Researcher: The target is a bacterial DUF4160 domain-containing protein: MPKLFEYLGIIIMFYSNEHEPIHVHGKFQGMESKAELIIIDGKLVDILIKEVRGKRPLEPAKQKDFKEFVAAFSDQIIQRWIDYFVYHKSITCIHIEGRVKR

The starting antibody Fv, numbered sequentially along its heavy (H:) and light (L:) chains, is: VH: QVQLVQSGAEVKKPGSSVKVSCKASGYTFTKSLISWVRQAPGQGLEYLGYILPIALITNYNEKFKGRVTITADKSTSTAYMELSSLRSEDTAVYYCARSPIRTPNSPPDEVWGQGTMVTVSS VL: DVVMTQSPLSLPVTLGQPASISCRSSQSVLDEDGPSMLNWFQQRPGQSPRRLIYKASNRDSGVPDRFSGSGSGTDFTLKISRVEAEDVGVYYCMQIQHMPYTFGQGTKLEIK

The predicted pose of the binder on its target:
Amino acid sequence: MPKLFEYLGIIIMFYSNEHEPIHVHGKFQGMESKAELIIIDGKLVDILIKEVRGKRPLEPAKQKDFKEFVAAFSDQIIQRWIDYFVYHKSITCIHIEGRVKR
Amino acid sequence: QVQLVQSGAEVKKPGSSVKVSCKASGYTFTKSLISWVRQAPGQGLEYLGYILPIALITNYNEKFKGRVTITADKSTSTAYMELSSLRSEDTAVYYCARSPIRTPNSPPDEVWGQGTMVTVSS
Amino acid sequence: DVVMTQSPLSLPVTLGQPASISCRSSQSVLDEDGPSMLNWFQQRPGQSPRRLIYKASNRDSGVPDRFSGSGSGTDFTLKISRVEAEDVGVYYCMQIQHMPYTFGQGTKLEIK
């Protein structure tokens, strides 16, 4: 599955396209968590962090960083989801410098 | 069998609005992109925009400057395209088309509705 | 907008002979590390369009192998190796790299 972003050492990537809602995984030093994007009427209304079977979840500080990134970049995540899963376009990982704004 | 069935032909006056429906069957509605395309009589094809029903995310051709609105109703597996402030130049056949999401086993196939003639005349 | 230019616009062909349709885009439709995002459609008289080719060269399911697509970046070709009566219609190229997606003007294929 393609890598989408690298943010504060966290690798953000797609996994399976069979699952609802749209989701991404955050990986850091062997730890891994999943973010499910809850979108209603085109607006991101919640991000649910879930455990990945067989993986230790991200530490609380990294999990907060992961969730904040997904919220800030949700539009780009969704567009890349469409590009990859509907149009079969290639995805190039983007390295994000610094912290996203609150 | 995968089908997109559109609503019937419409005759409208300039300045009014039209809403065309596109009912999907034979597949998981939320797992497809629905596009809208039009064709003026004797002319080529013009892309209007799309909706992703799983998230109700839309993208529009800016040429229409907010005159087009694409929506979906998951409970009825139906997408809609509404075009407002109609002009005679909007006379065309309007098509919906579906592109399913990628699966490991096969590439997505594209399926088109039968088209809906919209005539705008004074 | 990306302008898609087809040539010829009218294509009379003898049954059983090959046909070739050119499509040129005003901007590259090559995805960064991947395919050219260029589709070919057939519209038979009185019918909805039907996708024949996606990503420049991949045939859709159920499309006869006499149809082939080639090209990359800005220059593309649809070929029909042996034209049959059922091939009559208008053929369009379409780019899906840059929103708004745009079509060529169409090429009307007729039997002589």
């Amino acid at each position: 599955m393609p890598k989408l972003f690298e943010y504060l050492g966290i690798i953000i990537m797609f996994y399976s396209n069979e699952h609802e809602p749209i989701h991404v995984h955050g990986k850091f030093q062997g730890m891994e968590s999943k973010a499910e994007l809850i979108i209603i009427d085109g607006k991101l209304v919640d991000i649910l962090i879930k455990e990945v079977r067989g993986k230790r979840p991200l530490e609380p500080a990294k999990q907060k960083d992961f969730k904040e990134f997904v919220a800030a970049f949700s539009d780009q995540i969704i567009q890349r989801w469409i590009d990859y899963f509907v149009y079969h376009k290639s995805i190039t990982c983007i390295h994000i410098e610094g912290r996203v704004k609150r | 069998q995968v089908q997109l069935v559109q609503s019937g032909a419409e005759v409208k006056k300039p300045g009014s609005s039209v809403k065309v429906s596109c009912k999907a069957s034979g597949y998981t509605f939320t797992k497809s992109l629905i596009s809208w395309v039009r064709q003026a009589p004797g002319q080529g094809l013009e892309y209007l925009g799309y909706i992703l029903p799983i998230a109700l995310i839309t993208n529009y051709n800016e040429k229409f400057k907010g005159r087009v609105t694409i929506t979906a109703d998951k409970s009825t597996s139906t997408a809609y395209m509404e075009l407002s402030s109609l002009r005679s130049e909007d006379t065309a056949v309007y098509y919906c088309a579906r592109s399913p999401i990628r699966t490991p086993n096969s590439p997505p196939d594209e399926v088109w509705g039968q088209g809906t003639m919209v005539t705008v005349s004074s | 907008d990306v302008v898609m230019t087809q040539s010829p616009l009218s294509l009379p062909v003898t049954l059983g002979q090959p046909a070739s349709i050119s499509c040129r885009s005003s901007q590259s439709v090559l995805d960064e590390d991947g395919p050219s995002m260029l589709n070919w459609f057939q519209q038979r008289p009185g019918q909805s369009p039907r996708r024949l080719i996606y990503k420049a060269s991949n045939r859709d399911s159920g499309v006869p192998d006499r149809f082939s697509g080639s090209g990359s970046g800005t220059d593309f070709t649809l070929k029909i190796s042996r034209v049959e009566a059922e091939d009559v219609g208008v053929y369009y190229c379409m780019q899906i790299q840059h929103m708004p997606y745009t079509f060529g003007q169409g090429t009307k294929l007729e039997i002589k």

Modeller: Every structure and outcome here comes from computational prediction, with nothing measured in a lab.

Researcher: Take aspartate in place of H:Ser106, a CDR-H3 residue without lasting target contact, and leucine in place of L:Asp33, which hydrogen-bonds from CDR-L1 to target Thr92. True or false: affinity rises.

Modeller: False; predicted affinity falls sharply. No reliable pose emerges, so the cause is unclear and neither edit can be singled out.

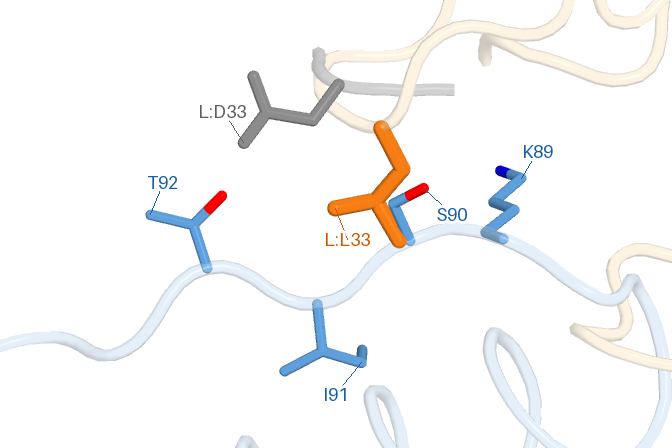
Leucine in place of L:Asp33, overlaid on the earlier pose near target Ser90 and Thr92, with the old side chain gray, the new orange and target residues blue. Here and below, any dashes link polar atoms that lie close in one sampled model; the discussion ignores those that don't recur across predictions.

Researcher: In CDR-H2, H:Ala55 touches target Ile39 and shares a backbone hydrogen bond with Gly42. Does glutamate in its place strengthen or weaken the complex?

Modeller: Neither, as modelled. Glutamate keeps those contacts and reaches target Ile22, but L:Lys55 loses its bond to target His88, perhaps offsetting that.

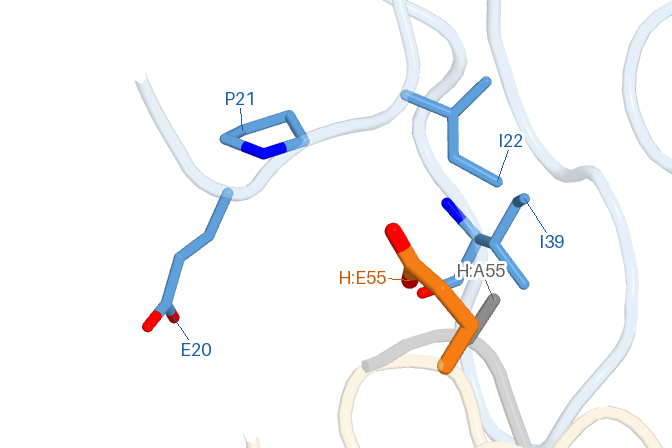
Glutamate in place of H:Ala55, near target Ile22 and Ile39.

Researcher: H:Tyr50 in CDR-H2 rests on target Ile82, while H:Arg102 in CDR-H3 engages target Asn17, Tyr84, Phe85 and His88. Is glutamine in place of H:Tyr50, with histidine in place of H:Arg102, a gain, a loss or neutral?

Modeller: Predicted neutral. Glutamine hydrogen-bonds to target Tyr87; histidine keeps the backbone bond to Phe85 and bonds to His88. These may compensate for the lost contacts.

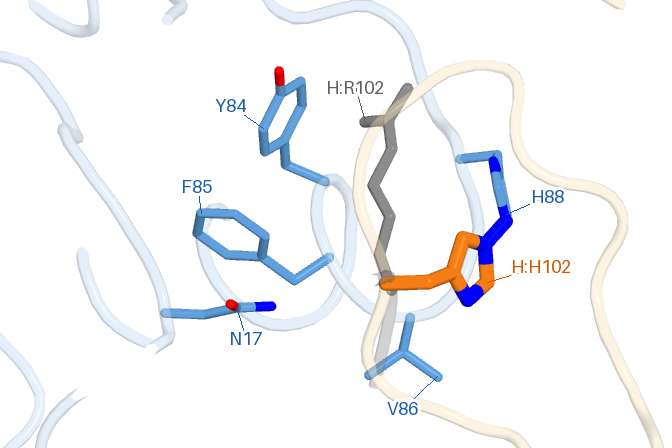
Histidine in place of H:Arg102, near target Tyr84, Phe85 and His88.

Researcher: Evaluate asparagine in place of H:Thr30, which hydrogen-bonds from CDR-H1 to target Glu20.

Modeller: It probably matches the running best. The modelled bond disappears, suggesting it contributes little.

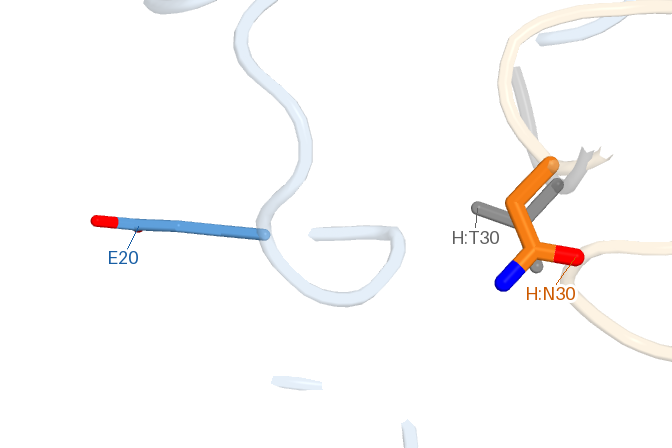
Asparagine in place of H:Thr30, near target Glu20.

Researcher: What's the verdict on threonine in place of neighbouring H:Lys31, which bonds to the backbone of target Glu18?

Modeller: Unfavourable, with weaker predicted binding. The pose is too uncertain to show why.

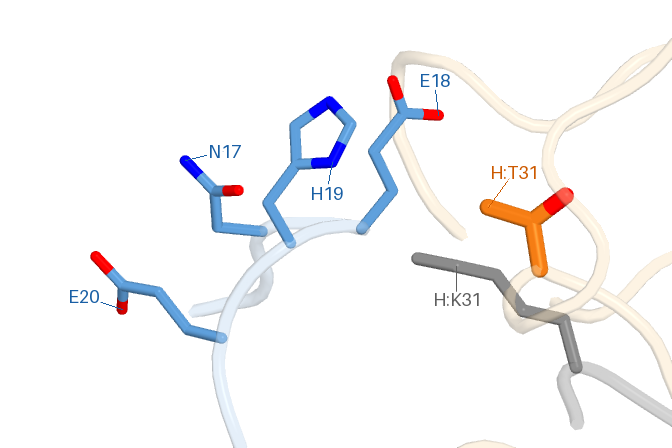
Threonine in place of H:Lys31, near target Glu18 and His19.

Researcher: L:Met37 in CDR-L1 lies against target Tyr87 and Lys89. Would tyrosine in its place be preferred?

Modeller: No, the running best is predicted to bind far better. The variant has no dependable pose; a rigid ring may not fit where flexible methionine does.

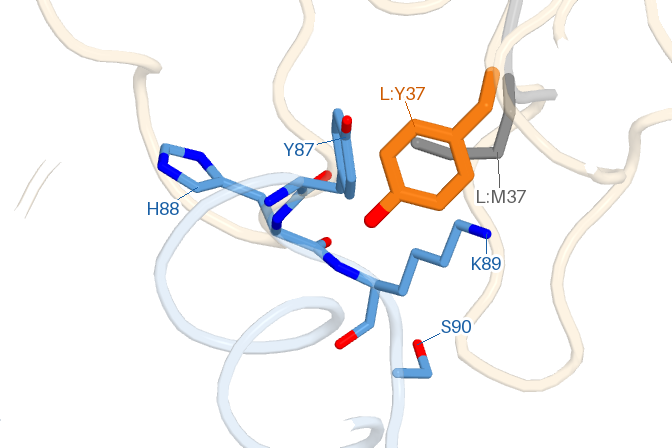
Tyrosine in place of L:Met37, overlaid on the earlier pose near target Tyr87 and Lys89.

Researcher: True or false: arginine in place of L:Tyr101, which meets target Tyr87 from CDR-L3, would boost affinity.

Modeller: False; computed affinity stays level. L:Met37 loses contact with Tyr87, but arginine still leans on that ring, its long side chain plausibly standing in for tyrosine.

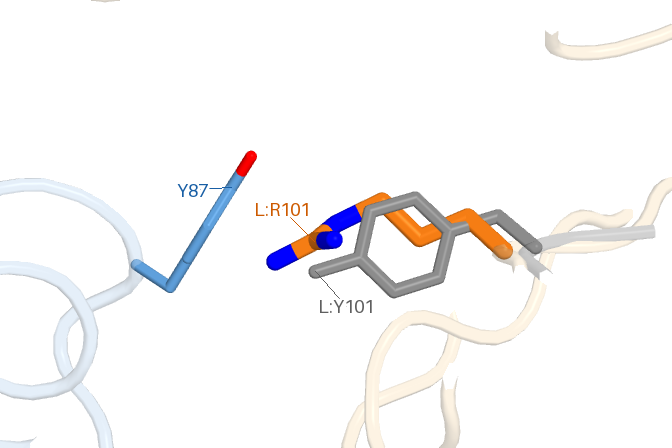
Arginine in place of L:Tyr101, near target Tyr87.

Researcher: Does proline in place of H:Lys31, the partner of target Glu18, strengthen or weaken the complex?

Modeller: It is predicted to do neither. Proline only grazes target His19, so the Glu18 bond looks dispensable, and losing it would not explain threonine's result.

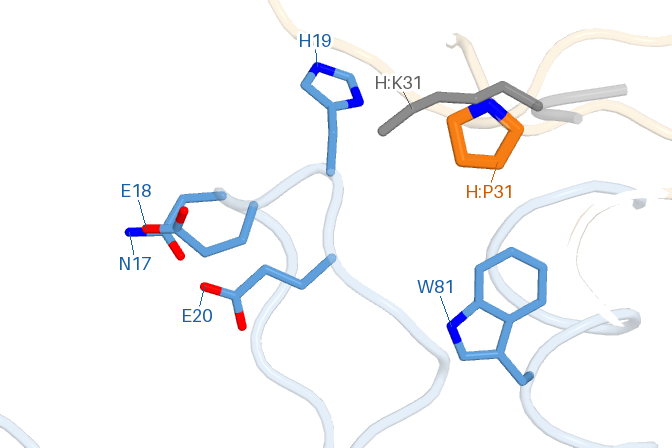
Proline in place of H:Lys31, near target Glu18 and His19.

Researcher: Consider tyrosine in place of H:Ala55, beside target Ile39 and Gly42, with lysine in place of L:Asp33, bonded to target Thr92. Gain, loss or neutral?

Modeller: A predicted gain, and this becomes the running best. Tyrosine keeps alanine's contacts, packs against target Ile22 and hydrogen-bonds to its backbone. Lysine only brushes target Ser90 and Thr92, while L:Asp31 gains a bond to Ser90 and L:Glu32 settles against Thr92. A ring with a polar tip plausibly suits the isoleucine patch, though the edits share the credit.

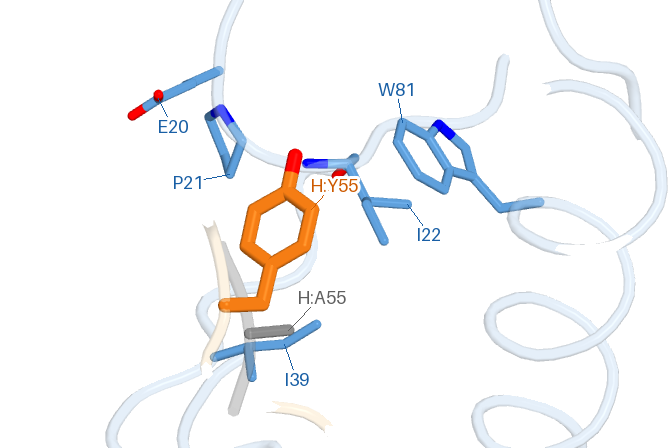
Tyrosine in place of H:Ala55, near target Ile22 and Ile39.

Researcher: L:Lys55 in CDR-L2 lies against target His88 and bonds to its backbone. Evaluate glutamine in its place, with serine in place of L:Tyr101, which touches target Tyr87.

Modeller: The pair is expected to match the running best. Glutamine keeps the backbone bond, while serine and H:Leu33 are out of contact with Tyr87, suggesting some packing there is optional.

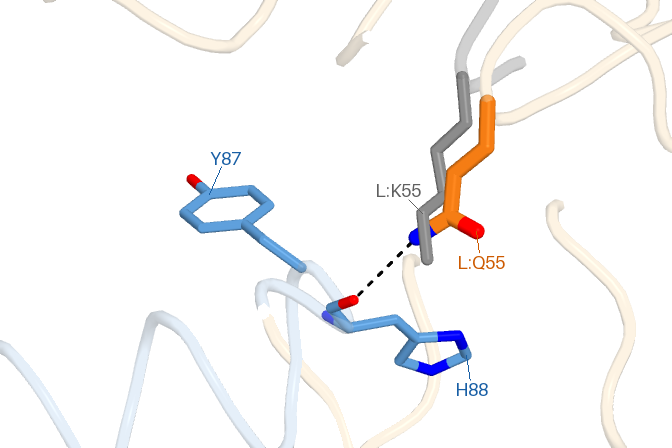
Glutamine in place of L:Lys55, near target Tyr87 and His88.

Researcher: H:Leu33 in CDR-H1 sits against target Val86 and Tyr87. What's the verdict on tyrosine in its place, plus glutamine in place of L:Lys55, the partner of target His88?

Modeller: Unfavourable, with far weaker predicted binding and no trustworthy pose. Since glutamine is tolerated in the previous variant, crowding by tyrosine is a reasonable but unproven explanation.

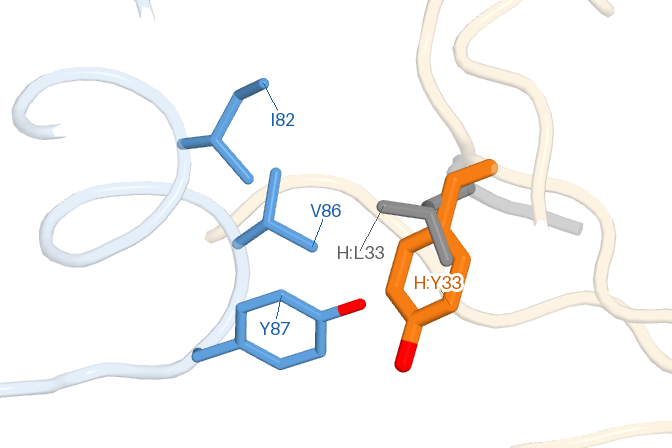
Tyrosine in place of H:Leu33, near target Ile82, Val86 and Tyr87.

Researcher: Take histidine in place of H:Tyr50, which touches target Ile82, and lysine in place of L:Glu32, which bonds to and packs against target Thr92. Would that be preferred?

Modeller: No, the running best is predicted to bind better. Histidine bonds to target Tyr87, lysine only skims Ser90 and Thr92, and H:Leu52 and H:Ile57 lose target Trp81 and Ile39, respectively. Shifted packing or the charge reversal could be responsible.

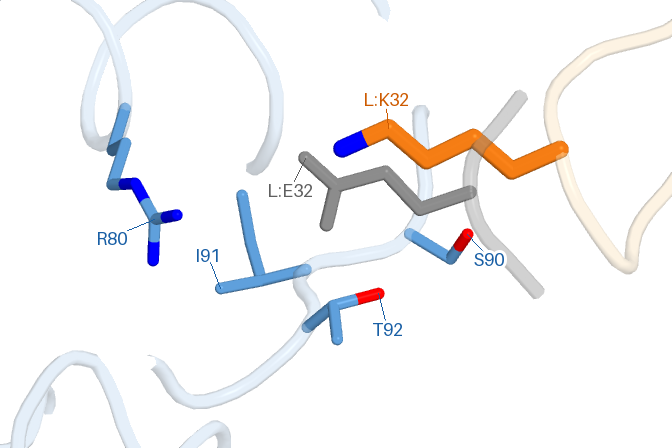
Lysine in place of L:Glu32, near target Arg80, Ser90 and Thr92.

Researcher: H:Tyr55 holds target Ile22, Ile39 and Gly42; L:Lys33 brushes target Ser90 and Thr92. True or false: isoleucine in place of H:Tyr55, with serine in place of L:Lys33, would boost affinity.

Modeller: False; predicted affinity drops. Serine bonds to the Ser90 backbone, but L:Asp31 stops doing so. Isoleucine keeps the packing without the bonds to Ile22 and Gly42, hinting that hydrophobic contact alone is insufficient, although either edit may contribute.

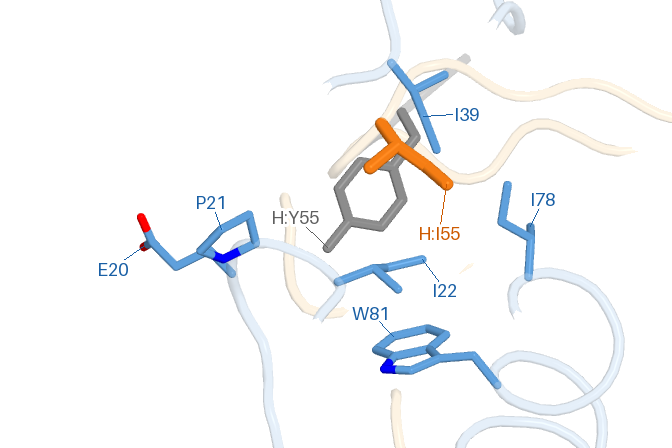
Isoleucine in place of H:Tyr55, near target Ile22 and Ile39.

Researcher: H:Ile101 in CDR-H3 rests on target Trp81. Does glutamine in its place, with glutamine in place of L:Lys55 beside target His88, strengthen or weaken the complex?

Modeller: It weakens the predicted complex. H:Gln101 still meets Trp81 and bonds to target Asn17, while L:Gln55 hardly reaches His88. A polar amide may suit the tryptophan less well, or the looser hold on His88 may matter.

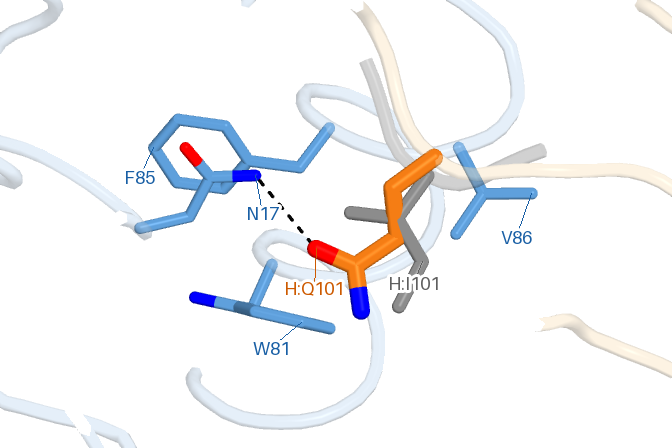
Glutamine in place of H:Ile101, near target Asn17 and Trp81.

Researcher: Label histidine in place of L:Tyr101, against target Tyr87, as gain, loss or neutral.

Modeller: A computed gain, carried into the running best. Histidine still packs against Tyr87, while H:Leu33 loses that contact. A smaller ring may fit better, but the contacts don't explain the improvement.

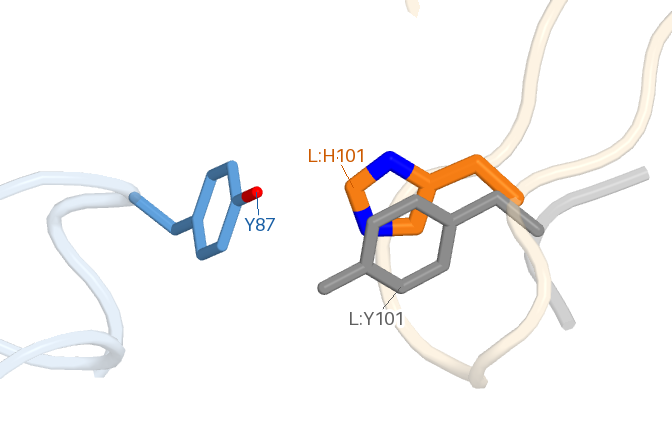
Histidine in place of L:Tyr101, near target Tyr87.

Researcher: Evaluate leucine in place of L:Asp31 in CDR-L1, which touches target Lys89 and hydrogen-bonds to Ser90.

Modeller: It probably matches the running best. Leucine makes no persistent modelled contact and L:Lys33 leaves Ser90, so these interactions seem expendable.

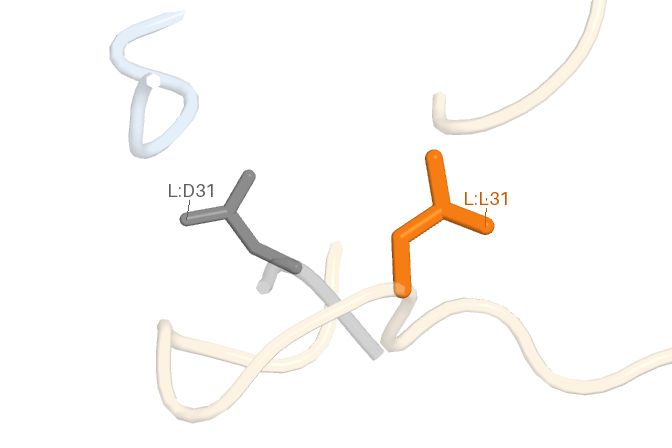
Leucine in place of L:Asp31, with the old binder overlaid on the new pose and no target residue close enough to draw.

Researcher: What's the verdict on glutamate in place of L:Pro35, a CDR-L1 residue with no stable target contact?

Modeller: Favourable: predicted binding improves, and the edit joins the running best. Glutamate only grazes target Ser90, but L:Glu32 gains a salt bridge to target Arg80, H:Lys31 bonds to target His19 and H:Pro108 meets target His88. Some light-chain packing against His88 and Lys89 is lost. The benefit may be indirect, with proline's removal letting the loop resettle.

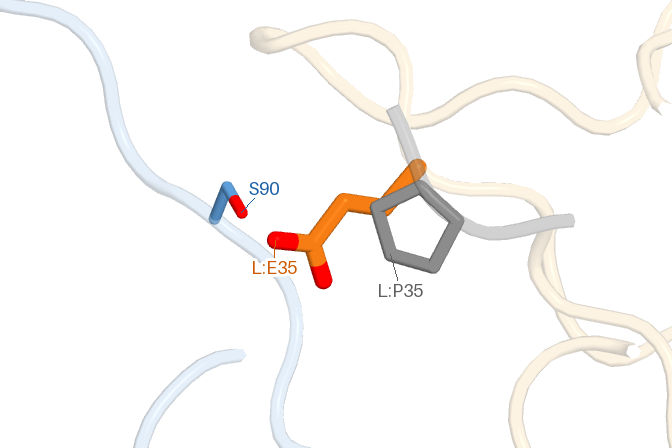
Glutamate in place of L:Pro35, near target Ser90.

Researcher: Would serine in place of H:Leu56, which touches target Asp41 from CDR-H2, be preferred?

Modeller: No; neither is predicted to bind better. The new H:Lys31 and H:Pro108 contacts lapse, but serine still touches Asp41, so leucine's bulk seems unnecessary.

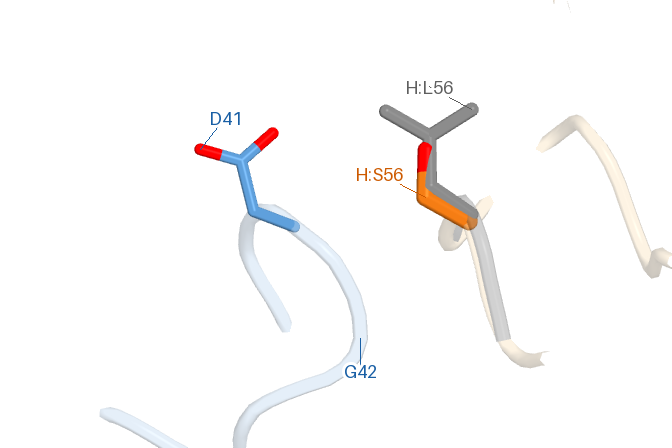
Serine in place of H:Leu56, near target Asp41 and Gly42.

Researcher: Which design ranks best overall?

Modeller: The one carrying H:Tyr55, L:Lys33, L:Glu35 and L:His101. It has a confidently modelled interface and is predicted to bind far better than the start: VH: QVQLVQSGAEVKKPGSSVKVSCKASGYTFTKSLISWVRQAPGQGLEYLGYILPIYLITNYNEKFKGRVTITADKSTSTAYMELSSLRSEDTAVYYCARSPIRTPNSPPDEVWGQGTMVTVSS VL: DVVMTQSPLSLPVTLGQPASISCRSSQSVLDEKGESMLNWFQQRPGQSPRRLIYKASNRDSGVPDRFSGSGSGTDFTLKISRVEAEDVGVYYCMQIQHMPHTFGQGTKLEIK

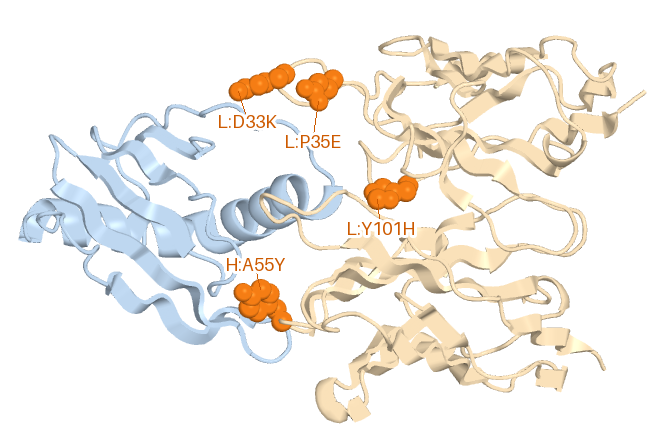
The whole final complex, with the target pale blue, the binder pale orange and side chains that differ from the start as orange spheres.

Researcher: What does this target want from a binder?

Modeller: The predictions favor hydrophobic packing edged with polar contacts. H:Tyr55 covers target Ile22 and Ile39 while bonding to nearby backbone. Aliphatic H:Leu33, H:Leu52 and H:Ile101 meet the target helix at Trp81, Ile82 and Val86, and H:Arg102 makes a backbone bond to target Phe85.

On the light chain, they favor compact L:His101 against target Tyr87, flexible L:Met37 beside target Lys89, acidic L:Glu32 facing target Arg80 and Thr92, and glutamate in place of L:Pro35. H:Thr30, H:Leu56 and L:Asp31 appear more forgiving.

They disfavor tyrosine in place of L:Met37 and threonine in place of H:Lys31. Paired edits also caution, less conclusively, against a bulky ring at H:Leu33, a positive charge at L:Glu32, a polar group at H:Ile101, a purely hydrophobic replacement for H:Tyr55, and combining H:Asp106 with L:Leu33.